Substitutions in an antibody Fv designed against phosphoribosyl-ATP pyrophosphatase

The target was phosphoribosyl-ATP pyrophosphatase from Chloroflexota, or possibly one domain of it (residues cited without a prefix): MSDVLETLFATILDRQANPRPGSYTARLLDAGEDEVLKKVGEEAMEVILAAKGQGDEQLIFEVADLFYHLLVLLAARGLTLADVEAELVQRRR

The starting Fv (heavy chain H: and light chain L:, each numbered sequentially) was: VH: EVQLVQSGAEVKKPGESLKISCRGSGYTFTSYGIGWVRQMPGKGLEWMGIIYPGDSDTRYSPSFQGQVTISADKSINTAYLQWSSLKASDTAMYYCARVGKTEDPGALFLDYWGQGTLVTVSS VL: DIQMTQSPSSLSASVGDRVTITCRASQSFSDHRNWYQQKPGKTPKLLIYAADILQSGVPSRFSGSGSGTDFTLTISSLQPEDFATYYCQQQYNRYLMSFGQGTKVEIK

All structures and effects on binding are a prediction model's estimates, presumably reasonable but never measured.

Introduced into the starting design, which served as the first template, L:His32→Asn/L:Ala50→Gly produced a predicted loss in binding. L:His32 had rested against Phe61 and hydrogen-bonded to Asp65, while L:Ala50 had touched Tyr24. The variant could not be placed reliably on the target. Both replacements were smaller and may have given up useful packing.

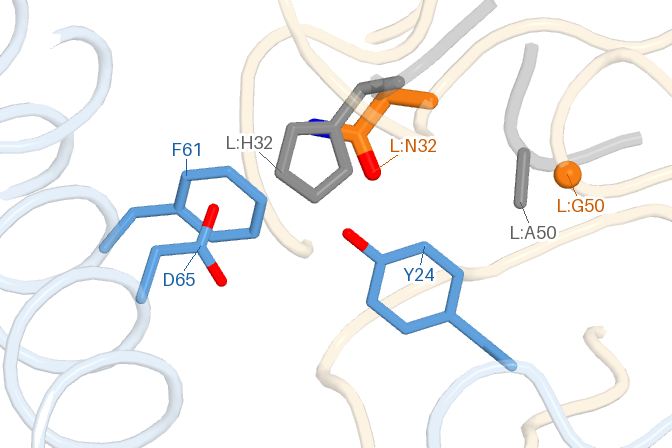
L:His32→Asn/L:Ala50→Gly near Tyr24, Phe61 and Asp65, with old side chains in gray, new ones in orange and target residues in blue. Each close-up shows one of several predicted models, with close polar atoms joined by dashes; the text goes by what most predictions agree on, which may be fewer bonds.

The next step examined H:Glu103→Lys, which diminished modelled binding. The glutamate had formed a salt bridge with Arg15. No dependable pose emerged for the variant, but a lysine facing that arginine would be expected to turn attraction into repulsion.

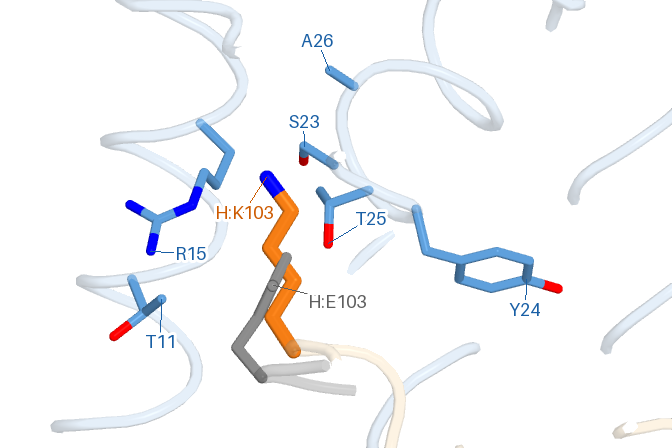
H:Glu103→Lys, overlaid on the earlier design's pose, near target Thr11, Arg15 and Ser23 to Ala26.

With L:Phe29→Lys/L:Asn93→Lys included, the binder was predicted to underperform the template. L:Phe29 had only grazed Glu46, Gln54, Gln58 and Glu62, whereas L:Asn93 had hydrogen-bonded to Gln58 and lain against Phe61. The variant's placement was uncertain, and neither lysine could be singled out as the cause.

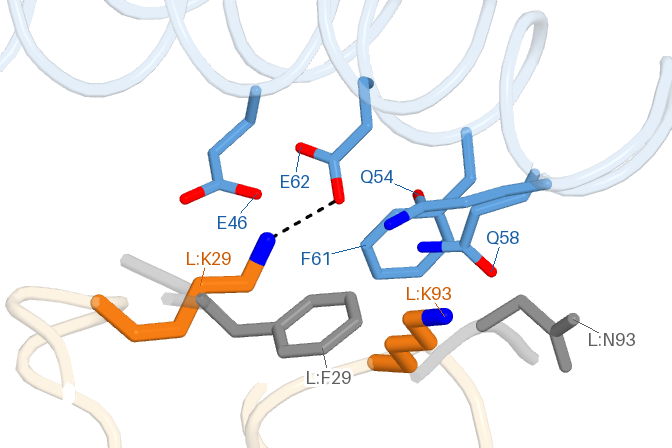
L:Phe29→Lys/L:Asn93→Lys with target Glu46, Gln54, Gln58, Phe61 and Glu62.

Placed in the template, H:Asp104→Asn/L:Tyr49→Arg produced no net change in computed binding and was not kept. H:Asn104 still contacted Tyr68 and reached Tyr24, but lacked the aspartate's hydrogen bond to Tyr68. In the framework, L:Arg49 bonded to the Gly22 backbone as the tyrosine had. H:Glu103 gained a hydrogen bond to Ser23 and contact with Thr25, so gains and losses may have cancelled.

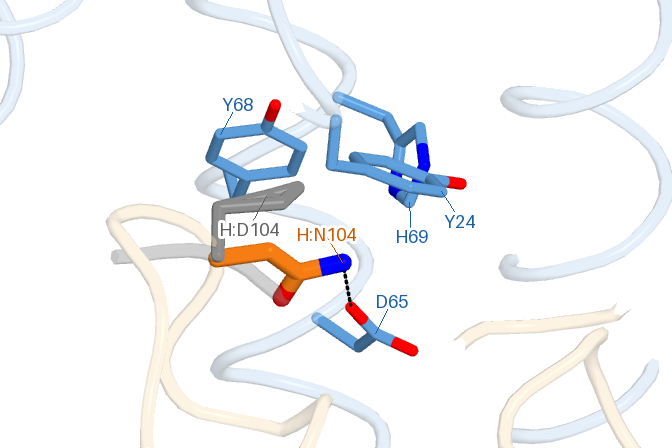
H:Asp104→Asn with target Tyr24, Asp65, Tyr68 and His69.

When H:Asp104→Glu/L:His32→Arg was examined, predicted binding was enhanced, and the variant became the template. In CDR-H3, the longer glutamate stayed against Tyr68 but exchanged its hydrogen bond there for bonds to Ser23 and Thr25, packing against Thr25 and a salt bridge with Arg15. In CDR-L1, arginine kept the Phe61 contact and turned the hydrogen bond to Asp65 into a salt bridge. Better charge pairing at either site could have contributed.

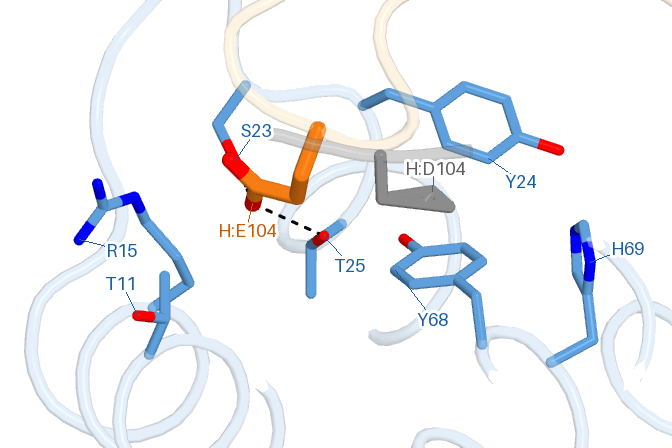
H:Asp104→Glu among target residues including Arg15, Ser23, Thr25 and Tyr68.

Carrying H:Glu103→Asp/L:Tyr92→Phe, the binder was expected to outbind the template, and both substitutions were carried forward. The shorter aspartate preserved the salt bridges that H:Glu103 by then made with Arg15 and Arg20, and also packed against Arg15. In CDR-L3, L:Phe92 retained a backbone hydrogen bond to Gln58, which needed no hydroxyl. A closer fit to Arg15 was a possible explanation, although H:Glu104 lost its packing against Thr25.

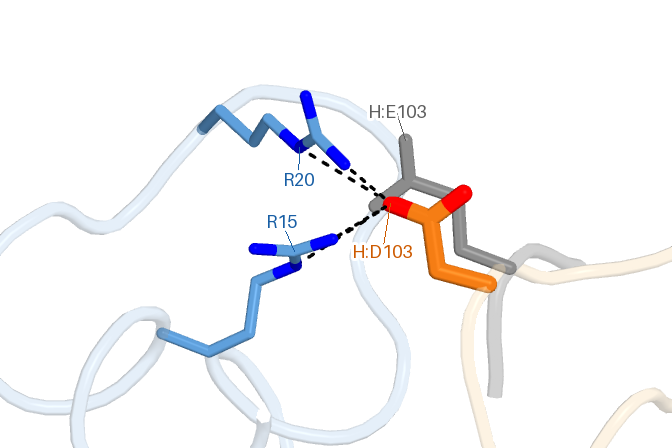
H:Glu103→Asp with target Arg15 and Arg20.

Introducing H:Asp103→Ala/L:Tyr95→Asn produced a large predicted loss. Alanine gave up the salt bridges to Arg15 and Arg20 and scarcely reached Arg15. L:Asn95 formed a hydrogen bond to Glu57, which the tyrosine had only brushed, while L:Ile53 lost contact with Arg27. Removal of the negative charge seemed the likeliest cause, though it was not tested alone.

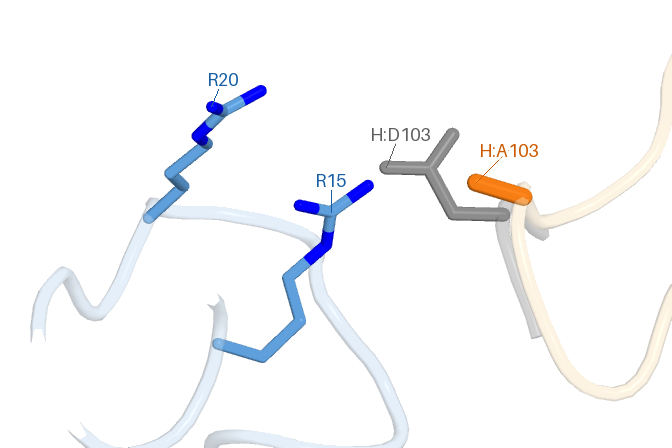
H:Asp103→Ala with target Arg15 and Arg20.

The reversion H:Glu104→Asp was examined by itself, and it diminished computed binding. In this template the glutamate lay against Tyr68, which the aspartate hardly reached, and the variant also brought L:Asp31 near the like-charged Glu42. Because the substitution conserved charge, the glutamate's extra length appeared to matter.

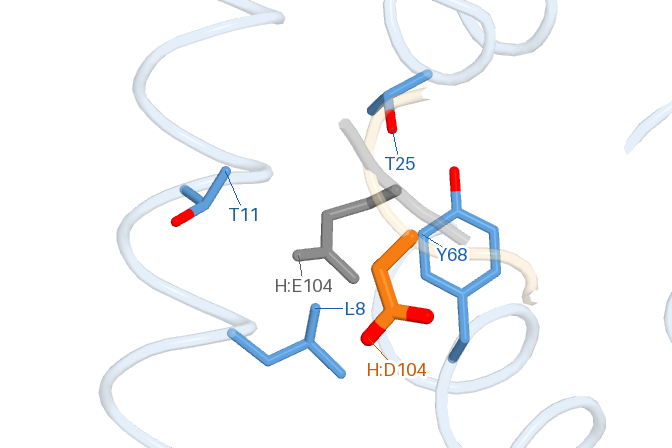
H:Glu104→Asp with target Leu8, Thr11, Thr25 and Tyr68.

With L:Tyr49→Thr, the binder was predicted to track the template closely, and the template was left unchanged. The framework tyrosine had made only marginal contact with Gly22, and threonine made no persistent contact. L:Asp31 lost its hydrogen bond to Tyr24 without evident cost.

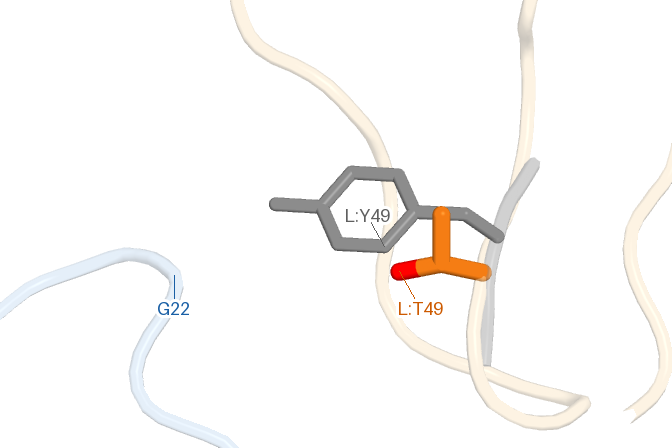
L:Tyr49→Thr with target Gly22.

Added to the template, H:Asp103→Arg/L:Phe92→His caused a large loss in modelled binding. The original residues had supplied salt bridges to Arg15 and Arg20 and a backbone bond to Gln58, respectively, and the variant had no reliable pose. Repulsion between H:Arg103 and the target arginines was plausible, but the histidine may also have contributed.

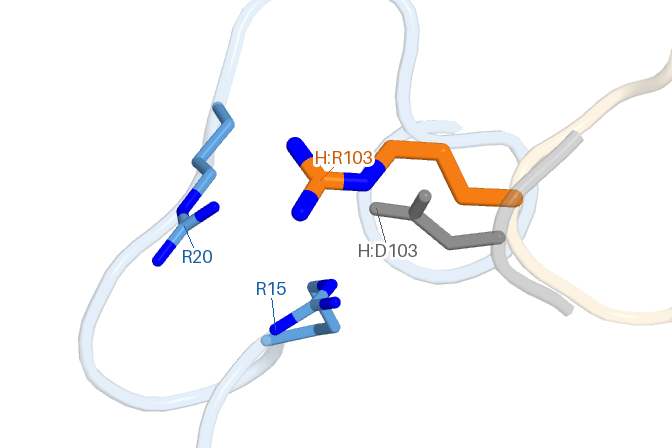
H:Asp103→Arg with target Arg15 and Arg20.

The following step examined L:Ser28→Val/L:Asn93→Phe, and predicted binding was reduced. Serine and valine at L:28 both merely skimmed Glu46. L:Phe93 lay against Gln54 and Gln58 but lacked the asparagine's hydrogen bond to Gln58 and its contact with Phe61. Backbone bonds from L:Phe29 to Glu46 and from L:Phe92 to Gln58 also disappeared, suggesting that the added bulk disturbed the seating of the loops.

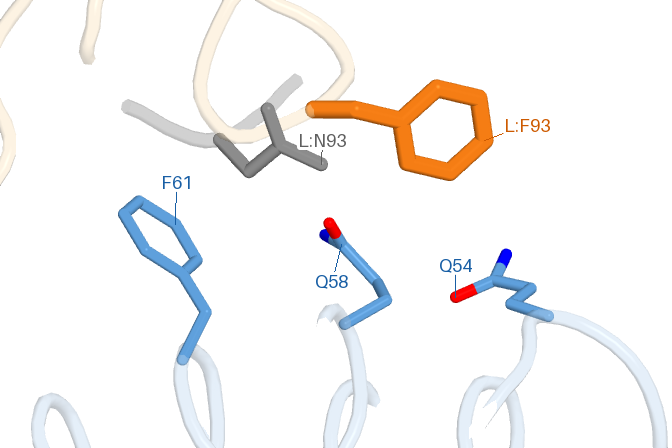
L:Asn93→Phe with target Gln54, Gln58 and Phe61.

A binder containing H:Asp103→Ser/L:Asp52→Glu was expected to fall short of the template. Serine offered a hydrogen bond to Arg15 in place of the salt bridges to Arg15 and Arg20. In CDR-L2, glutamate touched Arg27 but no longer formed the aspartate's salt bridge with it. A new bridge from L:Arg32 to Glu62 apparently did not compensate.

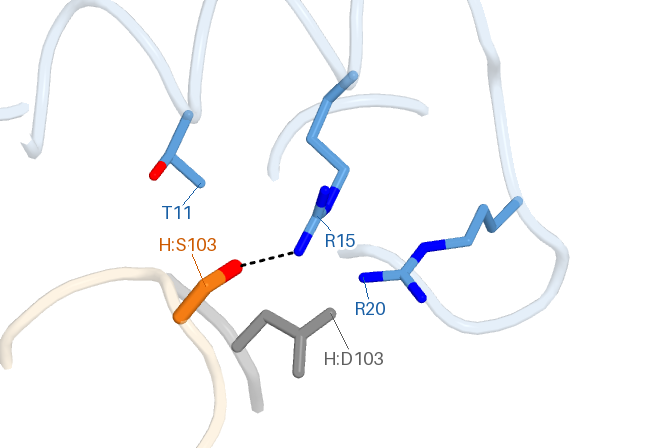
H:Asp103→Ser with target Thr11, Arg15 and Arg20.

Introduced alone, L:Ser30→Asn produced a predicted loss in binding. Both residues hydrogen-bonded to Glu46 through the CDR-L1 backbone, so the contacts did not explain the difference.

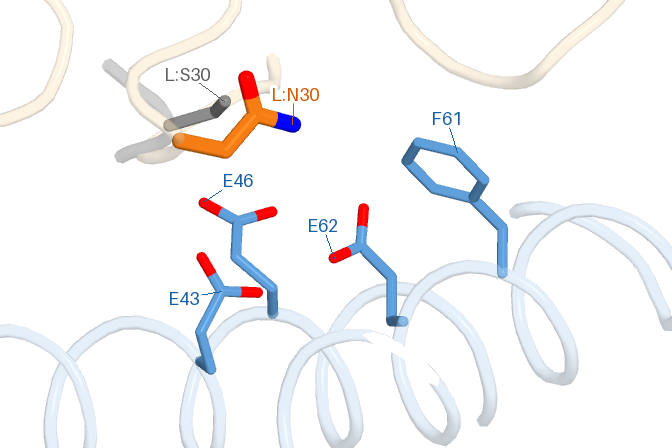
L:Ser30→Asn with target Glu43, Glu46, Phe61 and Glu62.

L:Asp31→Trp/L:Arg32→Tyr was then examined, and it weakened modelled binding. L:Asp31 had contacted and hydrogen-bonded to Tyr24 and formed a salt bridge with Lys39, whereas tryptophan leaned on Lys39 and bonded to Glu43. L:Tyr32 packed against Phe61 and Asp65 but reduced the Asp65 salt bridge to a hydrogen bond. Aromatic packing seemed a poor exchange for charge pairing on this surface.

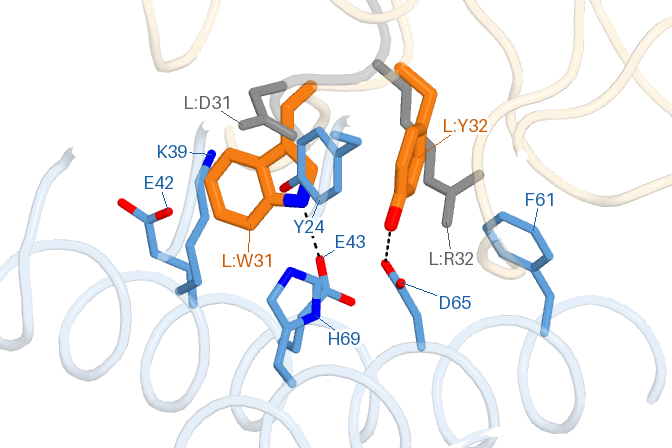
L:Asp31→Trp/L:Arg32→Tyr among target residues including Tyr24, Lys39, Glu43, Phe61 and Asp65.

With H:Pro105→Tyr included, the binder was predicted to outbind the template by a wide margin, and it became the new template. Tyrosine kept the proline's contacts with Tyr24 and Tyr68 and extended to His69. H:Glu104 gained packing against Arg15, as did L:Phe29 against Glu42, although L:Asp31 came near the like-charged Glu35. The larger ring probably filled this aromatic patch better, and removing proline may also have let CDR-H3 settle.

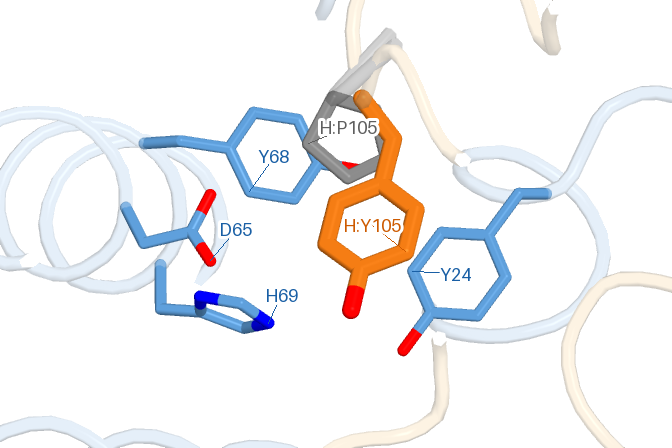
H:Pro105→Tyr with target Tyr24, Asp65, Tyr68 and His69.

Introduced into this template, L:Arg32→His produced a loss in computed binding. Histidine retained the Phe61 contact but made a hydrogen bond to Asp65 instead of a salt bridge. The loss occurred even though L:Asp31 no longer approached Glu35, supporting the value of a positive charge opposite Asp65.

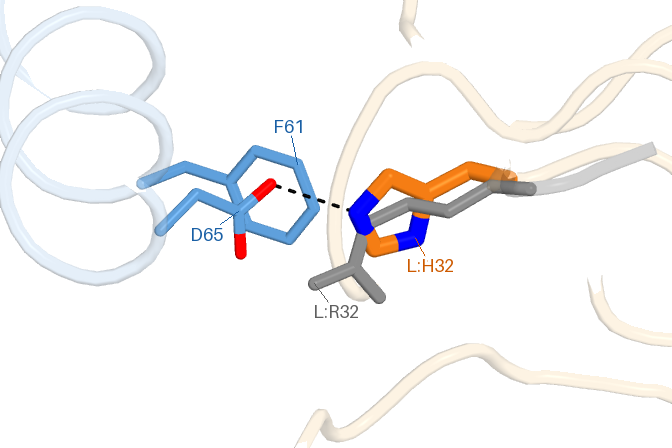
L:Arg32→His with target Phe61 and Asp65.

The combination L:Arg32→His/L:Met97→Tyr was examined next, and predicted binding was greatly diminished. The Asp65 salt bridge again became a hydrogen bond, and L:Phe29 lost contact with Glu42, while other light-chain contacts formed with Gly22, Tyr24 and Glu46. Neither residue at L:97 engaged the target persistently. The deeper loss than with histidine alone implicated L:Tyr97, perhaps through the shape of CDR-L3, but its contacts offered no explanation.

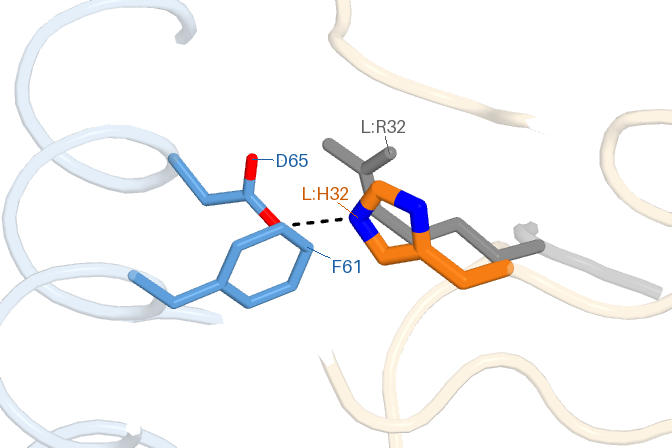
L:Arg32→His in the double variant, with target Phe61 and Asp65.

With L:Phe92→Tyr, the binder was expected to perform much like the template, and the substitution was not adopted. The backbone bond to Gln58 persisted with either ring. This suggested that the earlier gain from H:Glu103→Asp/L:Tyr92→Phe came mainly from the aspartate, although the background had since changed.

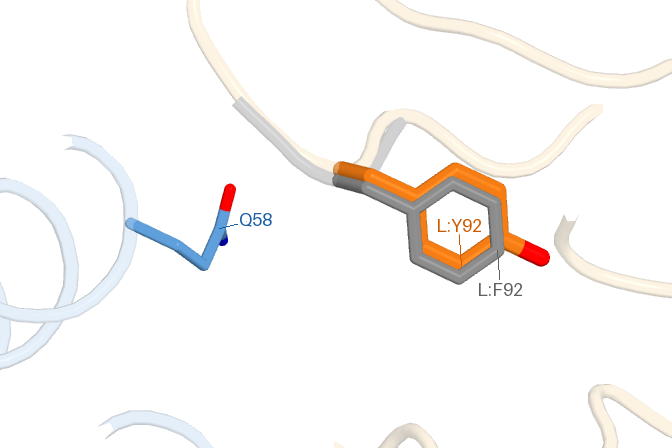
L:Phe92→Tyr with target Gln58.

The best design carried H:Glu103→Asp/H:Asp104→Glu/H:Pro105→Tyr/L:His32→Arg/L:Tyr92→Phe. It had a confidently modelled interface and was predicted to bind far better than the starting Fv. Its sequence was: VH: EVQLVQSGAEVKKPGESLKISCRGSGYTFTSYGIGWVRQMPGKGLEWMGIIYPGDSDTRYSPSFQGQVTISADKSINTAYLQWSSLKASDTAMYYCARVGKTDEYGALFLDYWGQGTLVTVSS VL: DIQMTQSPSSLSASVGDRVTITCRASQSFSDRRNWYQQKPGKTPKLLIYAADILQSGVPSRFSGSGSGTDFTLTISSLQPEDFATYYCQQQFNRYLMSFGQGTKVEIK

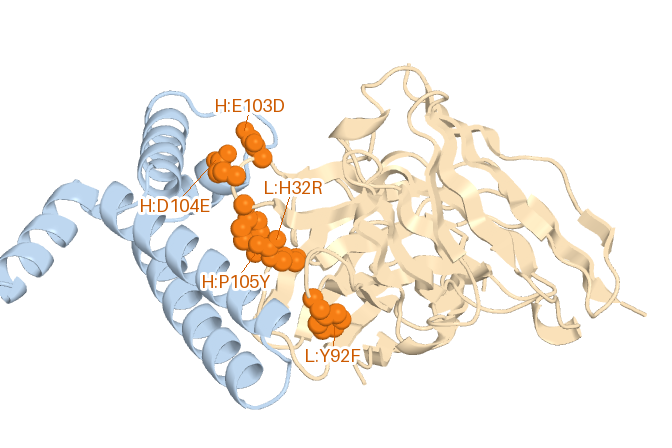
The final complex, with the target in pale blue, the binder in pale orange and side chains that differ from the start as orange spheres.

Overall, the predictions favored a CDR-H3 with two acidic residues followed by an aromatic one. Aspartate suited H:103, opposite Arg15 and, in some models, Arg20. The longer glutamate suited H:104, which in the final complex bridged to Arg15, hydrogen-bonded to Thr25 and touched Leu8 and Thr11. Tyrosine at H:105, set against Tyr24, Tyr68 and His69, gave the largest predicted gain.

In the light chain, the predictions favored arginine at L:32, against Phe61 and Asp65. Paired substitutions gave less direct support for keeping L:Asp31 near Lys39, L:Asp52 near Arg27, L:Asn93 bonded to Gln58, and L:Phe29, which finally lay along Glu42, Met45, Glu46 and Leu49. L:92 accepted phenylalanine or tyrosine, and L:49 tolerated the changes tried. Predicted binding was weaker in variants with a neutral or positive residue at H:103, a shorter acid at H:104, aromatics replacing the charged pair at L:31 and L:32, or larger residues at L:30, L:93 or L:97.